Side-chain substitutions in a minibinder against a DUF4232 domain-containing protein

The binder covers a surface of the target built mostly from loops, with a smaller contribution from β-strands. Aromatic and aliphatic side chains lie there among glycines, prolines, and polar and charged groups. The target is a DUF4232 domain-containing protein from Microbacteriaceae, and the sequence used may represent a single domain of it. All structures and binding outcomes described here are computed predictions, not measurements.

Target sequence: MTVPASPSPSPSSSPVSSPAPTTAKTAAPVAECATAELTGSLGQGAGAAGTDTVPIILANRGSVSCTLQGWPGVSAVGGGDGAQIGPAATLDRSTPHATVTLAPGGSAQATVTSRASNAPNCDPKPSDGFRVYPPGQKASLFVTNKNSAATACSGTQDLSVGALH

Starting sequence of the 79-residue minibinder: GYYKISLRLKEKNEDGKEEDYYVEIEYFNGDVYADIYNEKMEFIYNTAKKKEALKILKKADKEKYKEFVKKFGLEEVED

Predicted starting complex, target first:
């Protein structure tokens, strides 16, 4: 039994001026993530003989999706003033990279590898964390290393970083 | 194939003074990358976008840009 109250006339309601001009849903192309729209943190590290790894996690704190493709620039810093310790990480091109789209709250990560414990000319210095340049960005962000005993080599190249994924 | 060249790039900073930057351009399996360092060899910029990397190469050294594009059969970029 159908419910009544169906209006009887079937007017062909003329949709006046319904040209699809209100498709304001036409989205702009998805832009690269700007540094200001990202937060950085470290994931759980791992160690093997002579090699330590830790993921750098970049998360979209903005309200729109954005993309990351490639490698972050990464340098260890310390001294409480952001001074760079040693050379910047080399970029490990051996893995393929793809564009990662970050919805709001989404994240990507890149693994930093350190060989400091096997570096005979390391000249270790206390490290506060990393200065990180997202791909395609001239502005950096700081990622705190919660391990207060962390060090970085000032005397030799020991860092590398993989692609964001 | 992997291929890398290192170049110098003179650019004006925000104060209008020319500075030397060091540019590394890499080719690997159809991809082109650019990394830029300042005079102190501090990292300041990188891109994995092929057209952006080629524009940087072209700005740094037009002759090496032409050789690079021809060597790898790449599409030319504008200005």
């Amino acid at each position: 039994m159908t419910v009544p109250a169906s209006p009887s006339p079937s007017p062909s309601s003329s949709p006046v001026s319904s040209p699809a001009p209100t498709t304001a849903k036409t989205a702009a192309p998805v832009a690269e993530c700007a540094t200001a729209e990202l937060t950085g943190s470290l994931g759980q590290g791992a160690g093997a003989a002579g090699t330590d790894t830790v993921p750098i996690i970049l998360a979209n704190r903005g309200s729109v999706s954005c993309t990351l493709q490639g490698w972050p620039g990464v340098s260890a810093v310390g001294g409480g003033d952001g001074a760079q310790i040693g050379p910047a990480a080399t970029l490990d091109r051996s893995t393929p990279h793809a564009t990662v789209t970050l919805a709001p709250g989404g994240s990507a990560q890149a693994t930093v590898t350190s060989r400091a414990s096997n570096a005979p000319n390391c000249d270790p210095k206390p490290s506060d964390g990393f200065r990180v340049y997202p791909p395609g960005q001239k502005a950096s962000l700081f990622v705190t290393n919660k391990n207060s005993a962390a060090t970085a080599c000032s005397g030799t190249q020991d860092l590398s970083v993989g692609a964001l994924h | 194939g992997y291929y890398k060249i290192s170049l110098r790039l003179k650019e004006k900073n925000e104060d209008g003074k020319e500075e030397d930057y060091y540019v590394e351009i890499e080719y690997f399996n159809g991809d082109v990358y650019a990394d830029i360092y300042n005079e102190k060899m501090e990292f300041i910029y990188n891109t994995a976008k092929k057209k952006e990397a080629l524009k940087i190469l072209k700005k740094a050294d037009k002759e090496k840009y032409k050789e690079f594009v021809k060597k790898f059969g790449l599409e030319e970029v504008e200005d």

The starting design meets the target through its second, third and fourth strands and nearby loops. The binder's Glu26 and Asp35 form salt bridges with target Arg93, while its Tyr33 and Ala48 rest against target Trp71. Binder Phe43 lies on target Gly73 and Tyr133, and binder Tyr45 lies along the target loop from Gly136 to Lys138. Each variant carries one substitution and is compared with the current lead, which at first is the starting design.

The model estimates that K49L greatly boosts binding. In the starting design, Lys49 sits in a binder loop, where it lies against target Glu32 and forms a salt bridge with it. Leucine gives up the charge pairing but keeps the contact with Glu32 and also packs against target Gln69. An exposed salt bridge often contributes little, because water competes for both charges, so a compact nonpolar group covering both target side chains is plausibly worth more. This variant becomes the current lead.

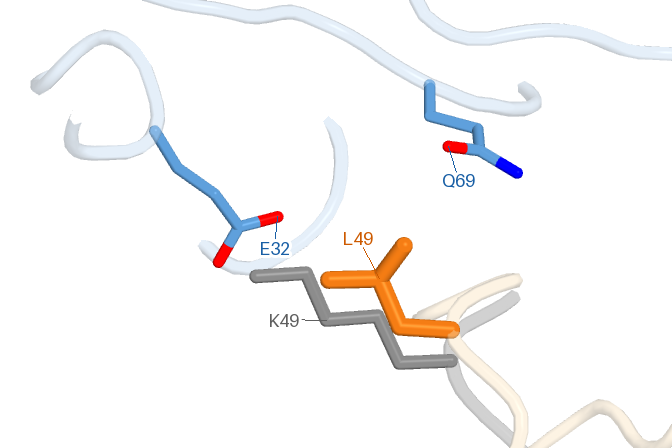
K49L beside target Glu32 and Gln69, with the old side chain in gray, the new one in orange and target residues in blue. Here and below, any dashes link polar atoms that lie close in one sampled model; the text goes by what most predictions agree on, which may be fewer bonds.

For D31T, the prediction is that binding is sharply down. Asp31, on the binder's third strand, rests against target His97 in the current lead. With threonine, the model finds no reliable bound arrangement, so the new contacts cannot be read. A carboxylate is a good partner for a histidine ring, and the neutral, β-branched threonine may offer neither the right charge nor the right shape. Asp31 stays.

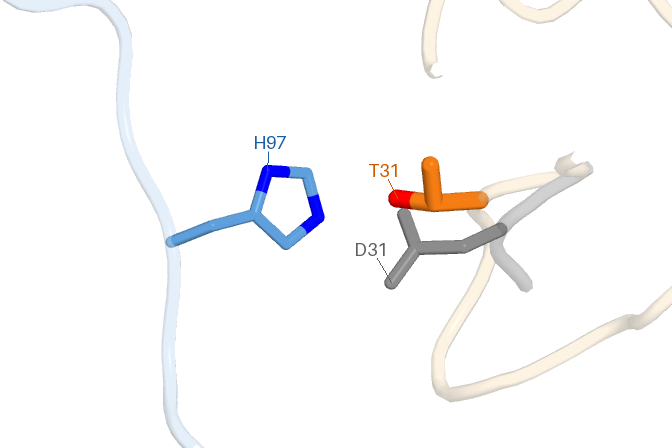
D31T shown with target His97.

The binder with L49I is a weaker predicted hit than the current lead. Leucine at this loop position sits against target Glu32 and Gln69, whereas isoleucine only grazes them. The two side chains have the same composition, but isoleucine branches closer to the backbone and so places its bulk differently. The comparison suggests that shape matters here as well as hydrophobicity, and Leu49 is retained.

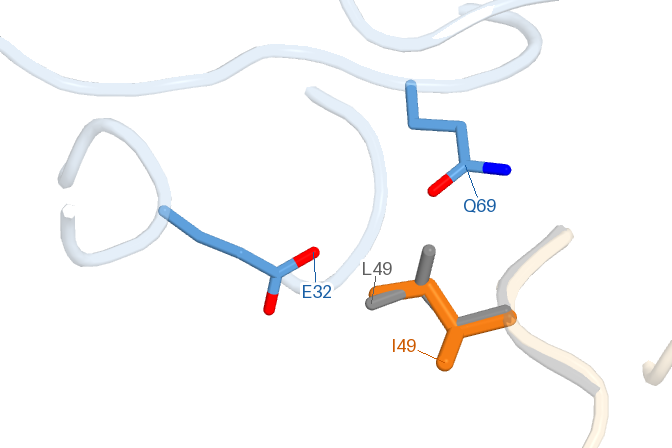
L49I next to target Glu32 and Gln69.

With E42K, the binder appears in the model to bind the target less tightly. Glu42 lies in a binder loop and makes only marginal contact with target Gln84, and the same is true of the lysine. The contacts therefore do not explain the loss. Reversing the charge could affect the loop or its longer-range attraction to the target, but this is conjecture. The substitution is dropped.

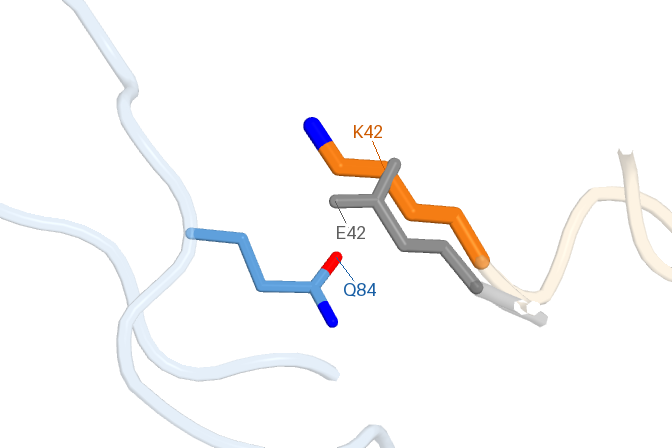
E42K near target Gln84, with the old binder superimposed on the new pose.

When it comes to E26Q, predicted binding gets worse. Glu26, on the binder's second strand, forms a salt bridge with target Arg93. Glutamine is nearly the same size but carries no charge, and it scarcely reaches the arginine. Binder Asp31 gains a hydrogen bond to target His97 in this variant, which evidently does not make up the difference. The charge at position 26 seems to be what counts, and the glutamate is kept.

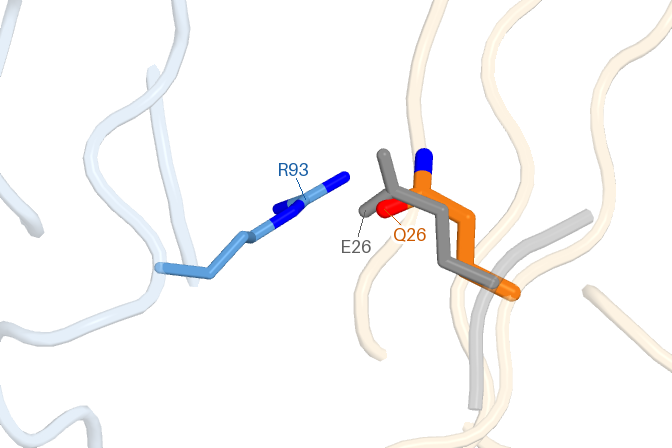
E26Q alongside target Arg93.

N46L is predicted to weaken binding severely. Asn46, on the binder's fourth strand, hydrogen bonds to the backbone of target Trp71 and lies against target Leu91, while its own backbone pairs with that of target Gly136. The leucine variant yields no dependable complex. Although similar in size, leucine has no amide for the bond to Trp71, and it would probably leave a polar backbone group covered but without a partner. Asn46 remains in place.

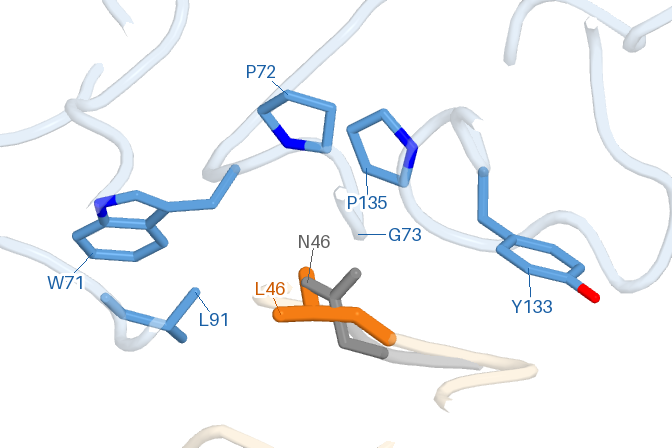
N46L among target Trp71, Pro72, Gly73, Leu91, Tyr133 and Pro135.

The model estimates that A48M greatly diminishes binding. Ala48, in the binder loop beside Leu49, sets its methyl group against target Trp71. Methionine is also nonpolar and often packs well on aromatic rings, yet the model cannot place this variant on the target with confidence. A likely reading is that the space beside the tryptophan is too shallow for a longer side chain. The current lead keeps its alanine.

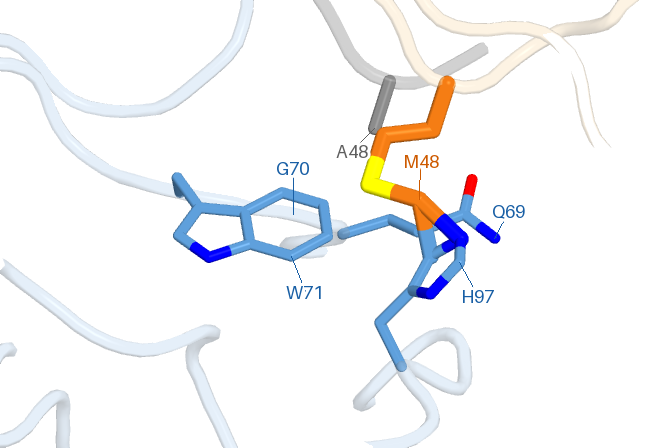
A48M with target Gln69, Gly70, Trp71 and His97.

The call for A48K is that predicted binding is far down. Lysine can in principle lay its charged end over a tryptophan ring in a cation–π interaction. Here, however, the close fit of binder Ala48 on target Trp71 gives way to a complex with no trustworthy pose. Lysine and methionine differ in charge but are both long, which points to size as the shared problem. This variant is also set aside.

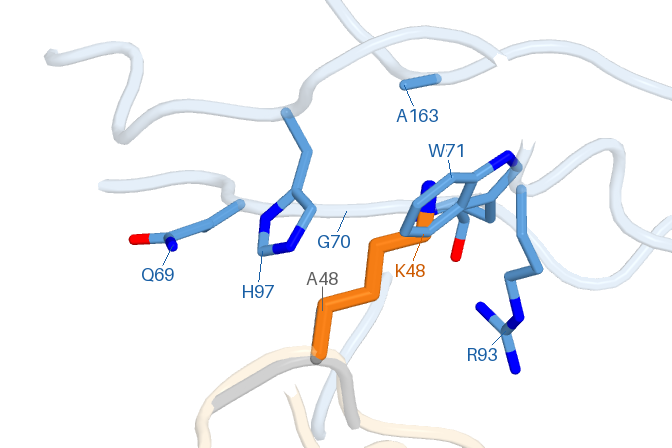
A48K near target Gln69, Gly70, Trp71, Arg93, His97 and Ala163, with the variant superimposed on the earlier design's pose.

The binder with I44Q is a much stronger predicted hit than the current lead. Position 44 is on the binder's fourth strand, and isoleucine and glutamine alike only brush target Tyr133, Gln137 and Lys138. The visible change is next door, where the backbone of binder Phe43 gains a hydrogen bond to target Tyr133. Replacing a β-branched, nonpolar residue with a flexible, polar one may let this segment settle closer to the target, so the benefit looks indirect. The current lead now carries K49L and I44Q.

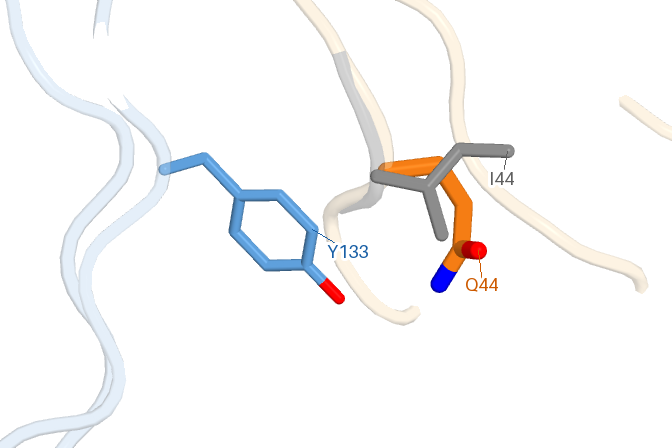
I44Q beside target Tyr133.

With D35A, the binder is expected to bind the target more tightly. Asp35, on the binder's third strand, forms a salt bridge with target Arg93, whereas alanine makes no persistent contact with the target. The surrounding interface rearranges. Binder Tyr33 leaves target Arg93 and His97, losing its hydrogen bond to the histidine, and comes to rest on target Leu91. Binder Asp31 gains packing against His97, and the backbone of binder Phe43 gains a hydrogen bond to target Gln84.

Since binder Glu26 already pairs with Arg93, the aspartate may have been redundant, and removing it may allow a better overall fit. D35A joins K49L and I44Q in the current lead.

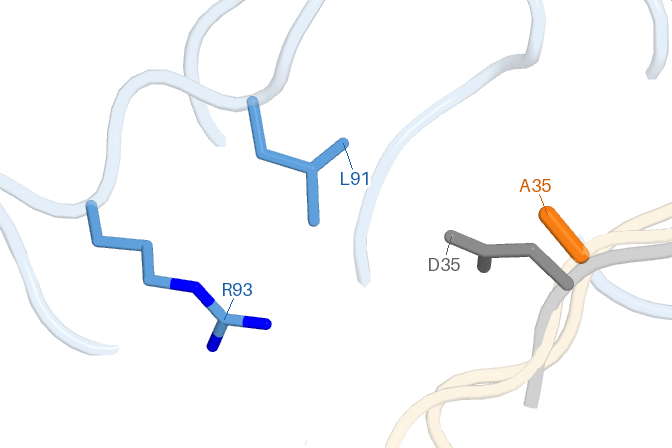
D35A shown with target Leu91 and Arg93.

As for L49Y, predicted binding gets much worse. Binder Leu49 fits against target Glu32 and Gln69, and tyrosine might in principle add a hydrogen bond to either. Instead, no credible bound structure emerges. The long, rigid ring is probably hard to accommodate where the smaller leucine sits, and the substitution is not adopted.

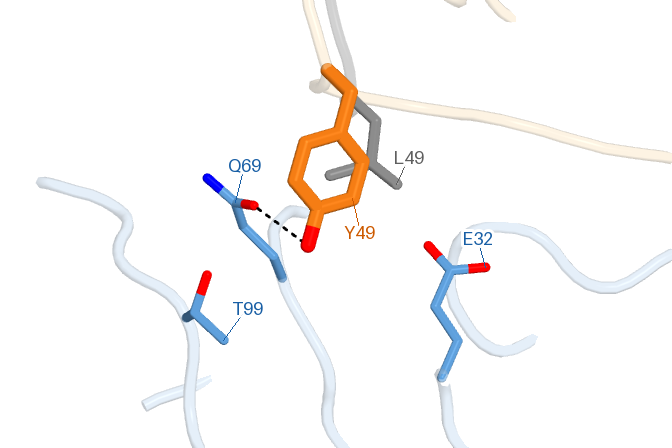
L49Y with target Glu32, Gln69 and Thr99.

A48E is predicted to weaken binding drastically. It replaces the binder's methyl group on target Trp71 with a longer, acidic side chain, and the model no longer settles on a bound pose. Neutral, positive and negative replacements have now all given large losses at position 48. Crowding is the simplest inference that covers them all, and Ala48 is retained.

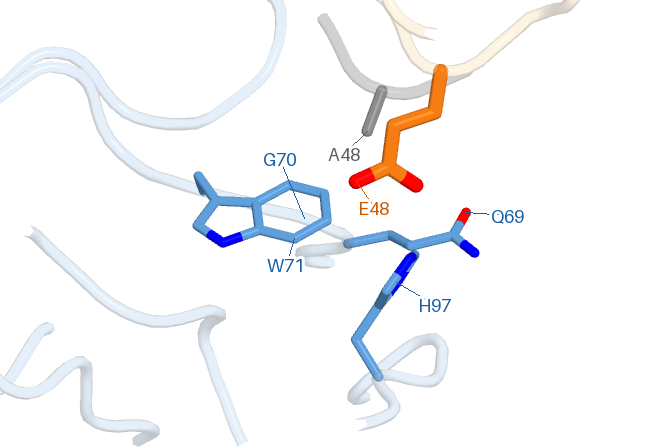
A48E next to target Gln69, Gly70, Trp71 and His97.

The model estimates that E42S reduces binding by a wide margin. Binder Glu42, which earlier only skimmed target Gln84, packs against it in the current lead. Serine may be too short to keep that contact, although the variant's placement is too uncertain to confirm this. Length alone cannot account for the earlier result with lysine. Both replacements remove the negative charge, which suggests that the acidic group matters, and Glu42 stays.

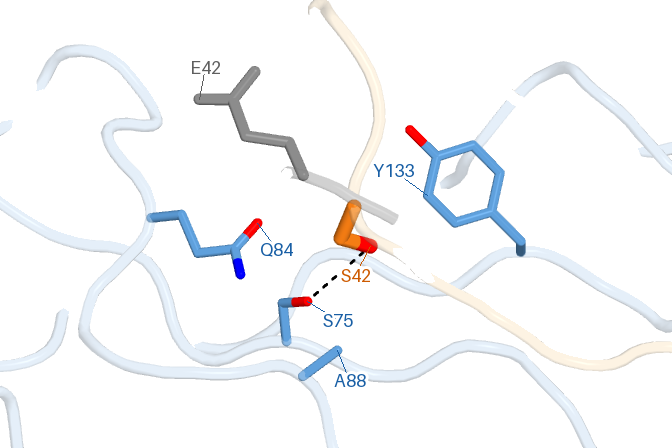
E42S among target Ser75, Gln84, Ala88 and Tyr133.

For Y33R, the computed call is that binding is steeply down. In the current lead, Tyr33 on the binder's third strand lies against target Trp71 and Leu91, a largely nonpolar patch. The arginine variant has no well-defined position on the target. Arginine removes the phenolic ring and brings a positive charge near target Arg93, either of which could be unfavorable. The tyrosine is kept.

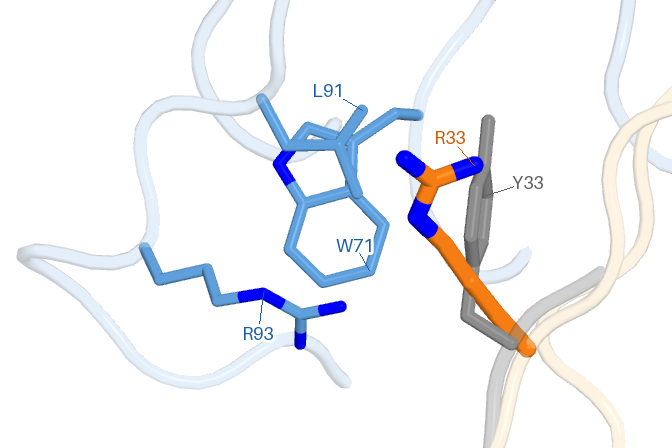
Y33R near target Trp71, Leu91 and Arg93, with the variant superimposed on the earlier design's pose.

The binder with L49F is a far weaker predicted hit than the current lead. As with tyrosine, the packing of binder Leu49 on target Glu32 and Gln69 is replaced by a complex the model cannot resolve with confidence. Phenylalanine has no hydroxyl, so the ring itself is the likely difficulty in both variants. Together with the isoleucine result, this suggests a site that is selective for shape, and leucine remains.

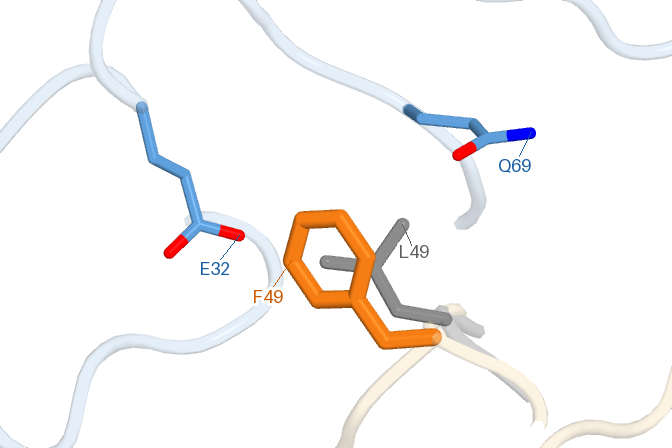
L49F beside target Glu32 and Gln69.

With Y33F, the modelled binder appears to bind the target much less tightly. The substitution removes only a hydroxyl group, yet the ring trades its contact with target Leu91 for Arg93 and His97, while staying on Trp71. Elsewhere, binder Phe28 loses its contact with target Arg93, binder Glu42 no longer packs on target Gln84, and the backbone of binder Phe43 loses its hydrogen bond to Gln84.

These shifts partly reverse those seen with D35A. The hydroxyl has no evident hydrogen bond to the target in the current lead, so its role is unclear, but it may help hold the ring in the position that suits the rest of the interface. Tyr33 is retained.

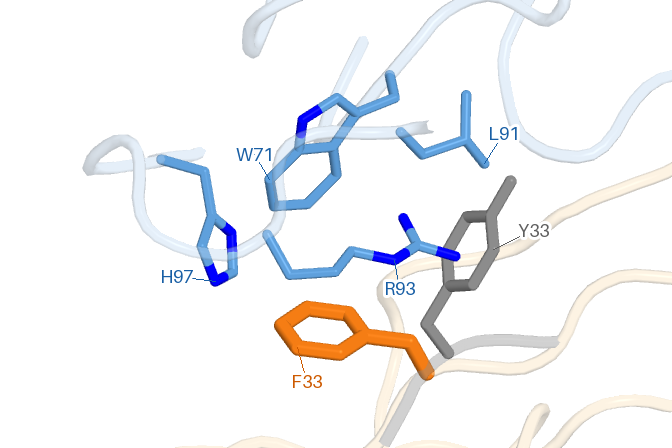
Y33F with target Trp71, Leu91, Arg93 and His97.

The best design overall combines D35A, I44Q and K49L. It is predicted to bind far more strongly than the starting design, and its interface is modelled with confidence.

Final sequence: GYYKISLRLKEKNEDGKEEDYYVEIEYFNGDVYAAIYNEKMEFQYNTALKKEALKILKKADKEKYKEFVKKFGLEEVED

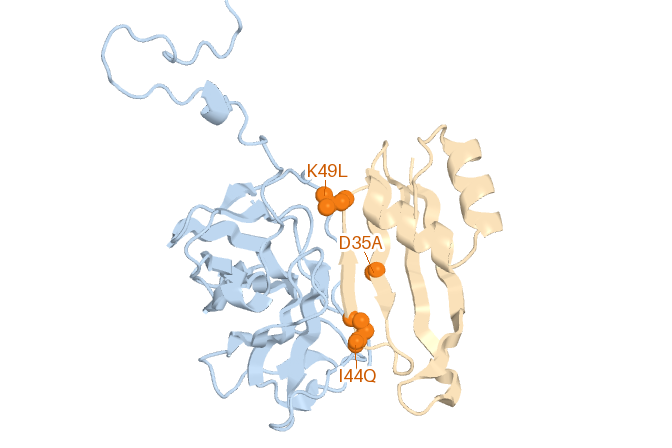
The whole final complex, with the target in pale blue, the binder in pale orange and the side chains that differ from the start as orange spheres.

The predictions favor a binder that fits closely around target Trp71, with tyrosine at binder position 33 spanning Trp71 and Leu91, asparagine at 46 bonding to the tryptophan's backbone, and a small alanine at 48. Leucine at 49 is the preferred cover for target Glu32 and Gln69. Acidic side chains are favored at binder positions 26, 31 and 42, facing target Arg93, His97 and Gln84 respectively. Alanine is preferred to aspartate at 35, and glutamine to isoleucine at 44, apparently through effects on neighboring contacts. Binder Phe28 on target Arg93, Phe43 on Gly73, Ala88 and Tyr133, and Tyr45 along Gly136 to Lys138 also carry the modelled interface, although none of them is varied here.

The predictions argue against long side chains at binder position 48, against aromatic rings, isoleucine or lysine at 49, and against losing the amide at 46 or the acids at 26, 31 and 42. Even phenylalanine is a poor stand-in for Tyr33. Salt bridges are best judged individually on this surface, since the model favors keeping the one from binder Glu26 and giving up those from Asp35 and Lys49.